# Shaping a minibinder for a DUF2442 protein

A leucine sits in a loop of this bacterial DUF2442 domain-containing protein, between a bulky isoleucine and a glycine with no side chain at all. That patch was part of the surface on offer to a 92-residue helical minibinder.

The target sequence: MNPRVIKVQPNQDYTLTLVFTNGEVHMFDVKPYLHSGIFQELQDIPTFQAVKPILGSIQWQTGQDLCPDTLYLDSVLCSSVP

The starting binder: SVFEEMPEDDFNLIVNIIKAFSKETLVKELKKMGSSKLDIDNFIYVYDEVIKNGFDGKELKKFLAEEDFSDEEKESILRMMRLLVRIYRLLN

Every structure here was computed, and every change in affinity reflects how a structure prediction model judged the interface, so nothing was measured. The model could not place the starting binder on the target with confidence. Each variant was made from the best design up to that point, called the template, and compared with it. All swaps were in the binder.

## 1. V2I/M6L/E67Q

Three loop positions changed together in V2I/M6L/E67Q, and predicted affinity rose. The binder now had a defined position on the target. Its I2 rested against target M1, R4 and T21, and its L6 lay against target L55. Q67 had no consistent partner.

Isoleucine adds a carbon to valine, and leucine is less flexible than methionine, so both could have helped the binder's N-terminal loop settle. Because the swaps arrived together, none can take individual credit. All three were carried into the new template.

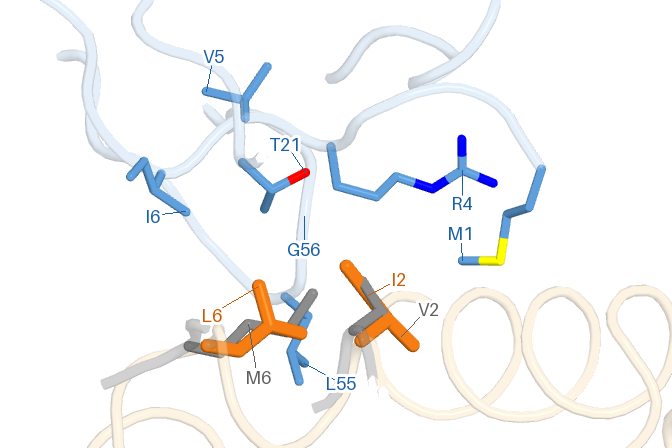
V2I and M6L near target M1, R4, T21 and L55, with old side chains in gray, new ones in orange and target residues in blue. Each close-up shows one of several predicted models, with close polar atoms joined by dashes; the description keeps to bonds found in a majority of the models.

## 2. M81I

M81I, in helix 5, lowered predicted affinity sharply. The methionine had been in contact with target L55, and with isoleucine there the model could no longer dock the binder reliably.

Both residues are hydrophobic, but methionine is long and pliable, while isoleucine branches next to the backbone. The position probably needed reach and shape as well as a greasy surface. The template kept M81.

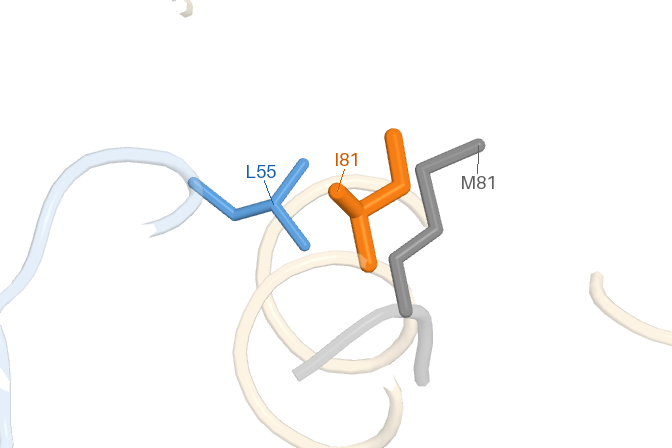
M81I beside target L55, with the variant laid onto the earlier design's pose.

## 3. L13I

Predicted affinity was essentially unchanged by L13I in helix 1. The leucine had only grazed target I54, and the isoleucine did the same. At the rim of an interface, exact shape tends to matter less, which may be why moving a branch made so little difference. L13 stayed.

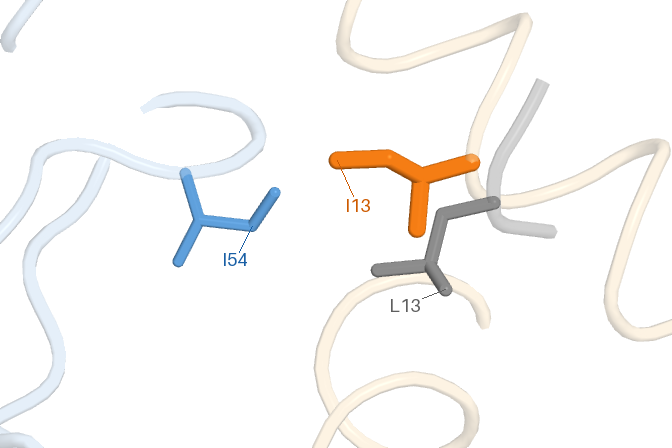
L13I next to target I54.

## 4. L6N

Back in the N-terminal loop, L6N gave a lower predicted affinity. The leucine had leaned on target L55, whereas the asparagine variant had no dependable placement.

Asparagine is close to leucine in size, but its amide prefers hydrogen bonds, which a leucine side chain cannot supply. The result suggests that this spot favored a nonpolar partner for L55, and the swap was dropped.

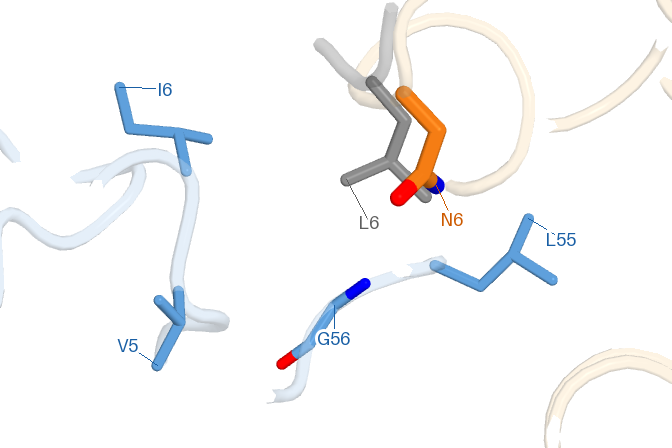
L6N with target V5, I6, L55 and G56.

## 5. R82A

With R82A in helix 5, predicted affinity fell. The arginine had donated a hydrogen bond to the backbone of target L55 while lying against target L55, S57 and P68. Once it was trimmed to alanine, the binder's position became uncertain.

Arginine can do two jobs, covering surface with its long stem and hydrogen bonding with its tip. Alanine's methyl group replaces neither, which likely explains the loss. R82 was retained.

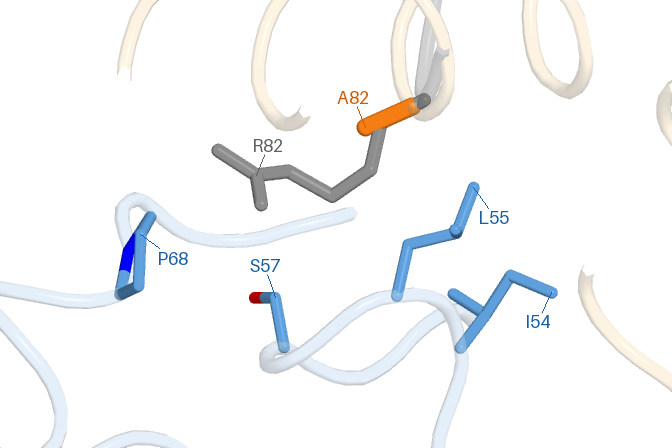
R82A among target I54, L55, S57 and P68.

## 6. R86K

One turn further along helix 5, R86K raised predicted affinity. The arginine had made no lasting contact with the target. The lysine formed a salt bridge with target D65 and a hydrogen bond to the backbone of target G63.

Elsewhere, binder F11 reached target L55 and a backbone hydrogen bond appeared between binder R82 and target Q59, though binder I2 drew away from target T21. The charge had not changed, so lysine's compact tip may simply have fitted this loop better than arginine's broad, flat one. K86 joined the template.

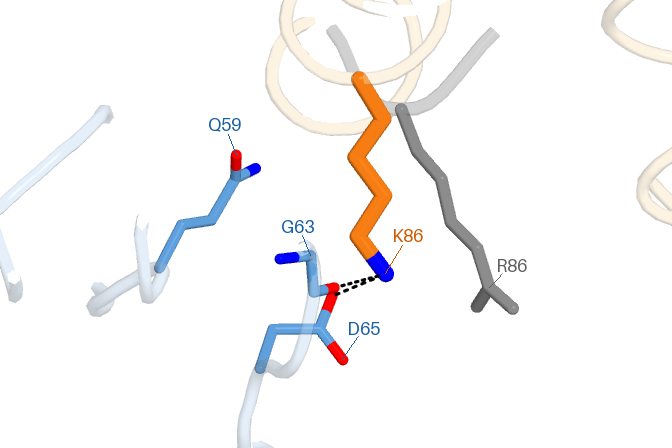
R86K with target Q59, G63 and D65.

## 7. D10P

D10P put a proline into helix 1, and predicted affinity dropped. The aspartate had touched target I54 and L55 and hydrogen bonded to the L55 backbone. Proline still touched both but could not make that bond.

Binder I2 regained target T21, while the hydrogen bonds from binder E5 to target T21 and from binder R82 to target Q59 disappeared. Losing the polar link to L55 plausibly contributed, as might proline's rigid ring. The template was left alone.

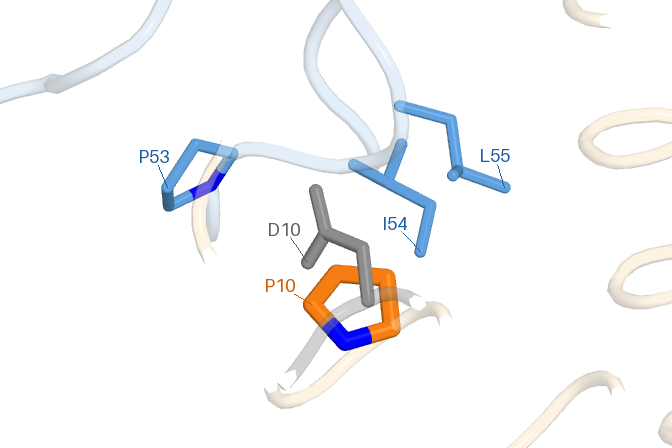
D10P beside target P53, I54 and L55.

## 8. L78R

Predicted affinity was much lower for L78R in helix 5. The leucine had sat against target L55, and the arginine left the model unsure where the binder belonged.

The swap brought a long, charged side chain to a hydrophobic contact, not far from the target's own positive R4. A poor fit and an unwelcome charge could both have played a part. L78 remained.

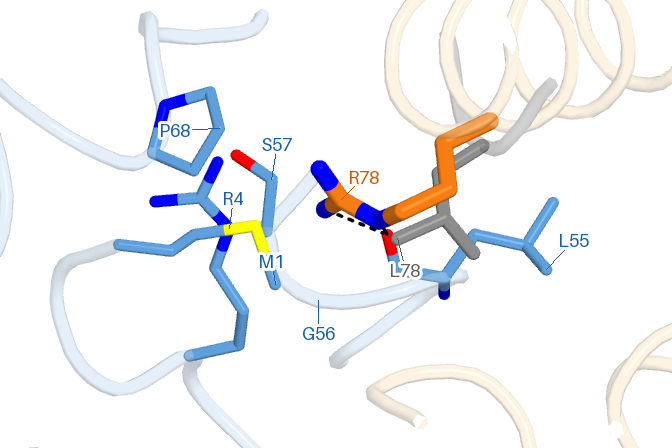
L78R with target M1, R4, L55 and P68.

## 9. I14Q

I14Q, in helix 1, caused a large fall in predicted affinity. Glutamine still reached target L55, as isoleucine had, but neighboring contacts gave way. Binder D10 left target I54, binder F11 left target L55, and binder R82 lost its backbone hydrogen bond with target Q59.

Touching L55 was evidently not enough. A flexible, polar side chain probably supported this patch less well than a firm hydrocarbon one. The swap was discarded.

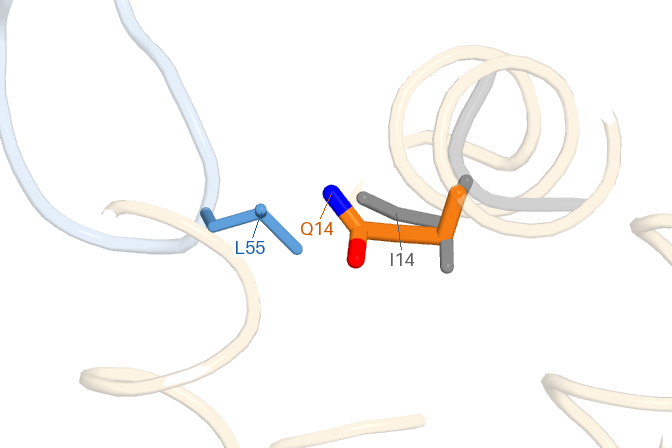
I14Q against target L55.

## 10. I2Y

Near the binder's N-terminus, I2Y cut predicted affinity steeply. Isoleucine had contacted target M1 and R4, while tyrosine reached only M1. The hydrogen bonds from binder E5 to target T21 and from binder D71 to the target M1 backbone were lost, along with binder F11's contact with target L55.

The larger side chain thus made a poorer connection. Its rigid ring may have been too bulky for this corner, shifting the surrounding residues. The template kept I2.

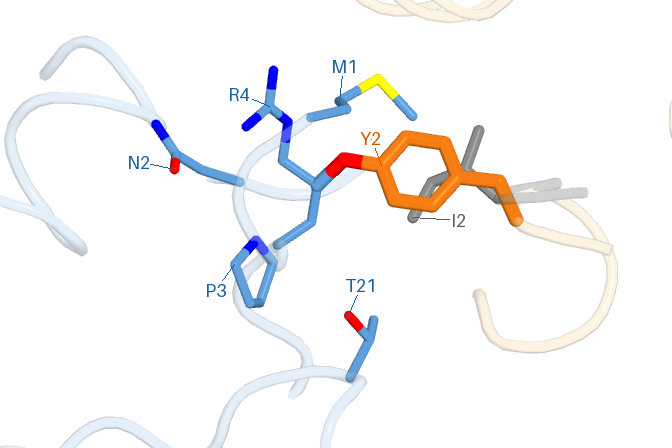
I2Y near target M1, R4 and T21.

## 11. D10N

D10N, a small change in helix 1, lowered predicted affinity. Asparagine preserved the aspartate's contacts with target I54 and L55, including the backbone hydrogen bond. The losses came elsewhere, as binder E5 gave up target T21, binder F11 gave up target L55, and binder D71 gave up target M1's backbone.

The local contacts do not explain this result. Proline and asparagine both removed a negative charge, so the carboxylate itself may have mattered, perhaps by stabilizing the start of the helix. D10 stayed.

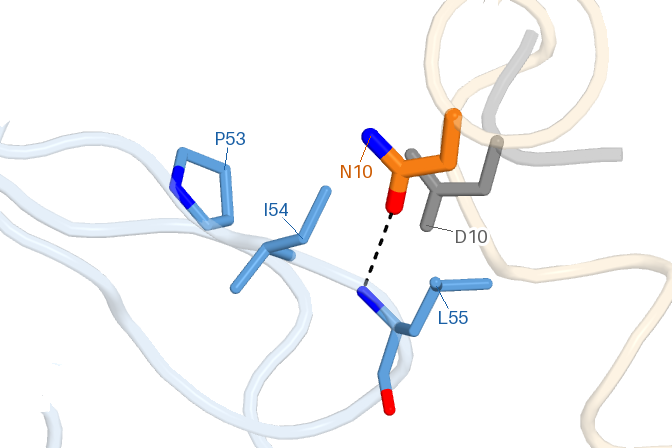
D10N beside target P53, I54 and L55.

## 12. E75D/L78N/M81P

The helix 5 combination E75D/L78N/M81P had a far lower predicted affinity. In the template, E75 had formed a salt bridge with target R4, and L78 and M81 had both met target L55. The variant could not be placed with any certainty.

It shortened an acid, made a hydrophobic contact polar and put a proline inside a helix. The last two changes look especially disruptive, but their effects cannot be separated here. None of the three was kept.

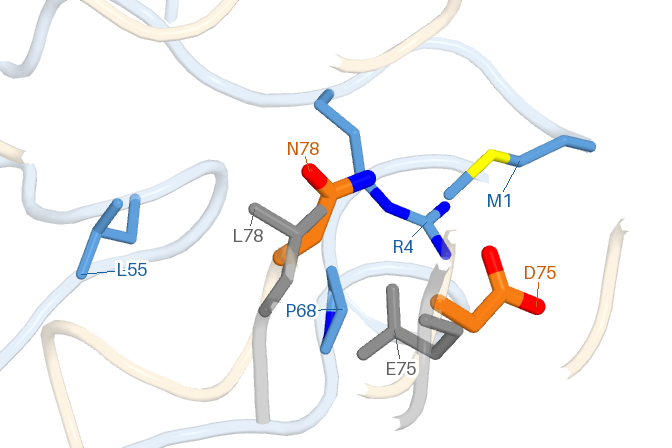
E75D and L78N with target M1, R4, L55 and P68, the variant laid onto the earlier design's pose.

## 13. L13H

Predicted affinity went down with L13H in helix 1. Leucine's light touch on target I54 vanished, histidine found no regular partner, and the backbone hydrogen bond between binder R82 and target Q59 was lost.

Since isoleucine had been tolerated, this rim position seemed to accept different aliphatic shapes more readily than a polar ring. The template continued with L13.

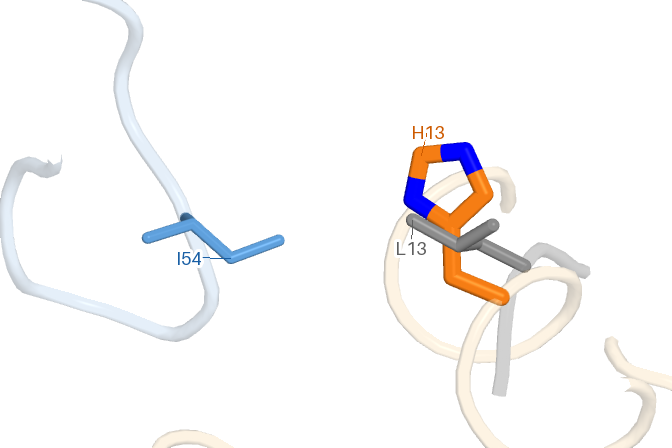
L13H next to target I54.

## 14. L78V

L78V removed a single carbon from helix 5, and predicted affinity plunged. Valine still touched target L55, but binder F11 no longer did. The hydrogen bonds from binder E5 to target T21 and from binder D71 to target M1 also broke.

Valine is shorter than leucine and less comfortable in a helix. Taken with the arginine result, this suggests that the position needed leucine's size and shape as well as its nonpolar character. L78 was kept.

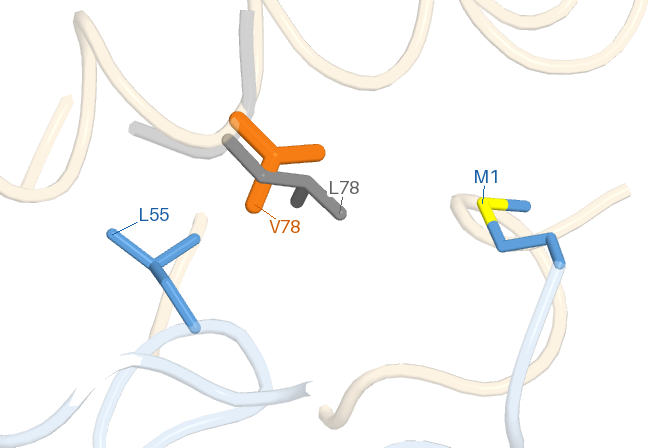
L78V with target M1 and L55.

## 15. E75D/M81I/K86E

For E75D/M81I/K86E, all in helix 5, predicted affinity was far below the template's. The original residues had provided a salt bridge to target R4, a contact with target L55, and links to target G63 and D65. No trustworthy docked arrangement survived.

M81I had already been very costly alone in an earlier template, and K86E put a negative charge where lysine had paired with the negative D65. The separate costs of K86E and E75D remain unknown. The variant was set aside.

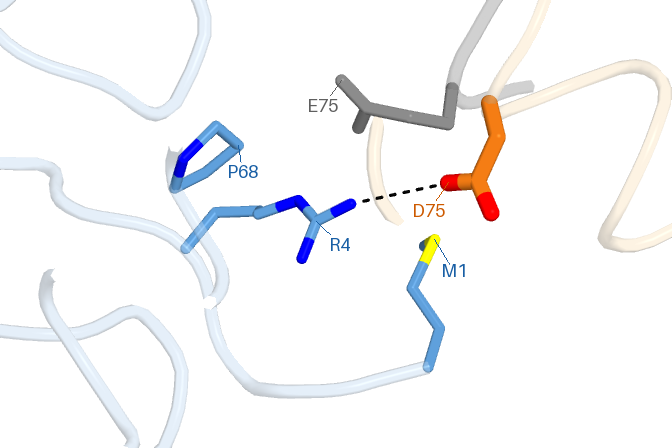
E75D near target M1, R4 and P68.

## 16. E75A

E75A, in helix 5, gave a higher predicted affinity. The glutamate's salt bridge with target R4 was gone, and alanine only brushed target M1 and R4. Binder F11 also lost its contact with target L55.

The contacts alone do not account for the gain. An exposed salt bridge can be worth little, since both charges must shed water to pair, and alanine is an excellent helix former that takes up little room. Either could have favored the swap, which became part of the template.

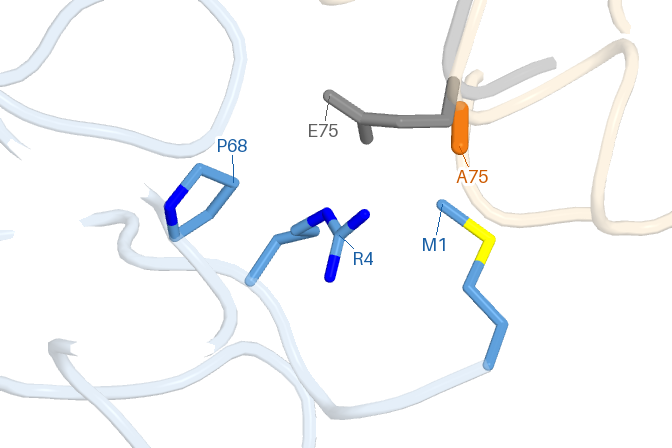
E75A near target M1, R4 and P68.

## 17. Y45M

Over in helix 3, Y45M increased predicted affinity. Neither tyrosine nor methionine made a persistent contact with the target, so the interface offers no direct explanation. The flexible methionine may have changed how the binder's own helices fitted together. M45 was carried forward.

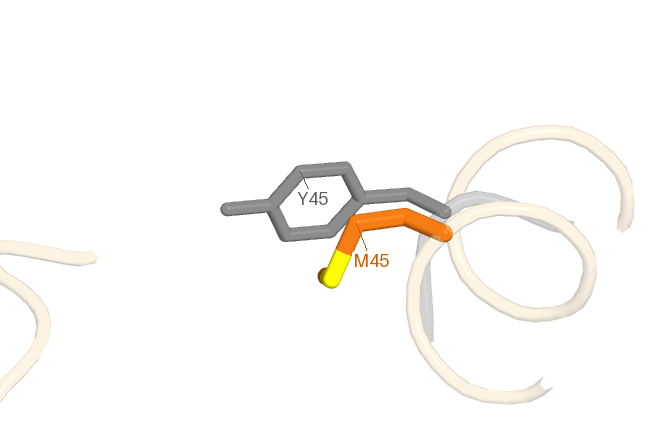
Y45M, with no target residue close enough to be drawn.

## 18. A75R

A75R returned to helix 5 and reduced predicted affinity. Where alanine had skimmed target M1 and R4, arginine made fuller contact with M1 alone.

Its positive charge may have sat badly near target R4. Alanine had also outperformed the oppositely charged glutamate, so a small, neutral residue seemed the better match for this spot. A75 stayed.

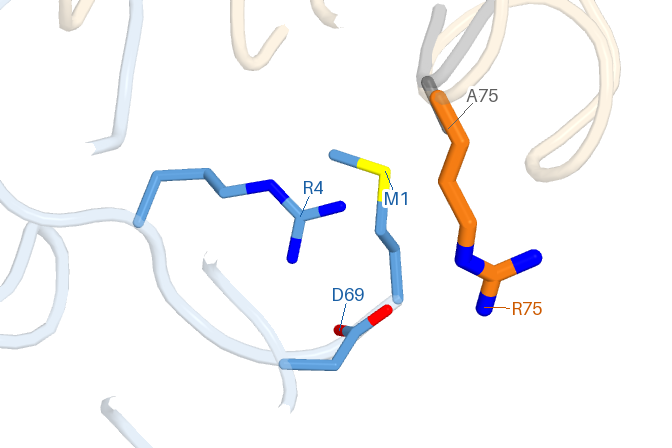
A75R with target M1, R4 and D69.

## The resulting design

Variant 17 was the best overall, carrying V2I/M6L/Y45M/E67Q/E75A/R86K. Its predicted affinity was far higher than the starting binder's, and its interface was modelled with confidence.

The final sequence: SIFEELPEDDFNLIVNIIKAFSKETLVKELKKMGSSKLDIDNFIMVYDEVIKNGFDGKELKKFLAEQDFSDEEKASILRMMRLLVKIYRLLN

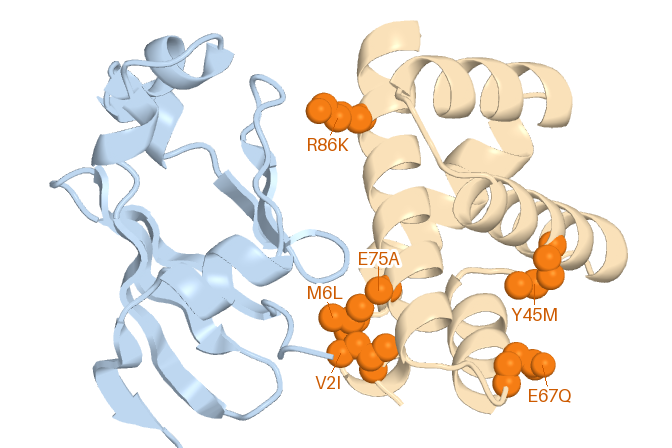
The whole final complex, with the target in pale blue, the binder in pale orange and side chains that differ from the start as orange spheres.

## What this target wants

Above all, the predictions favored a well-fitted hydrophobic surround for target L55, supplied by binder L6, I14 and M81, with V85 against target I54. Leucine was also strongly preferred at binder position 78, although it was not among the final model's main contacts. Binder D10 and R82 added hydrogen bonds to the L55 backbone, and the predictions favored keeping both the acid and the long arginine, even with R82 close to the like-charged target R4.

On one flank, a medium-sized aliphatic residue at binder position 2 fitted target M1, R4 and T21, supported by binder E5 at T21 and by D71 and K74 at M1. On the other, binder K86 paired with target D65, and binder R89 hydrogen bonded to target Q59 and the backbone of W60 and Q61. Of these flanking residues, only positions 2 and 86 were varied. The predictions also preferred alanine at binder position 75 and methionine at 45, and accepted leucine or isoleucine at 13.

They disfavored polar replacements for the hydrophobic residues around L55, branching next to the backbone at binder positions 78 and 81, a bulky ring at position 2, and a long, charged side chain at 75.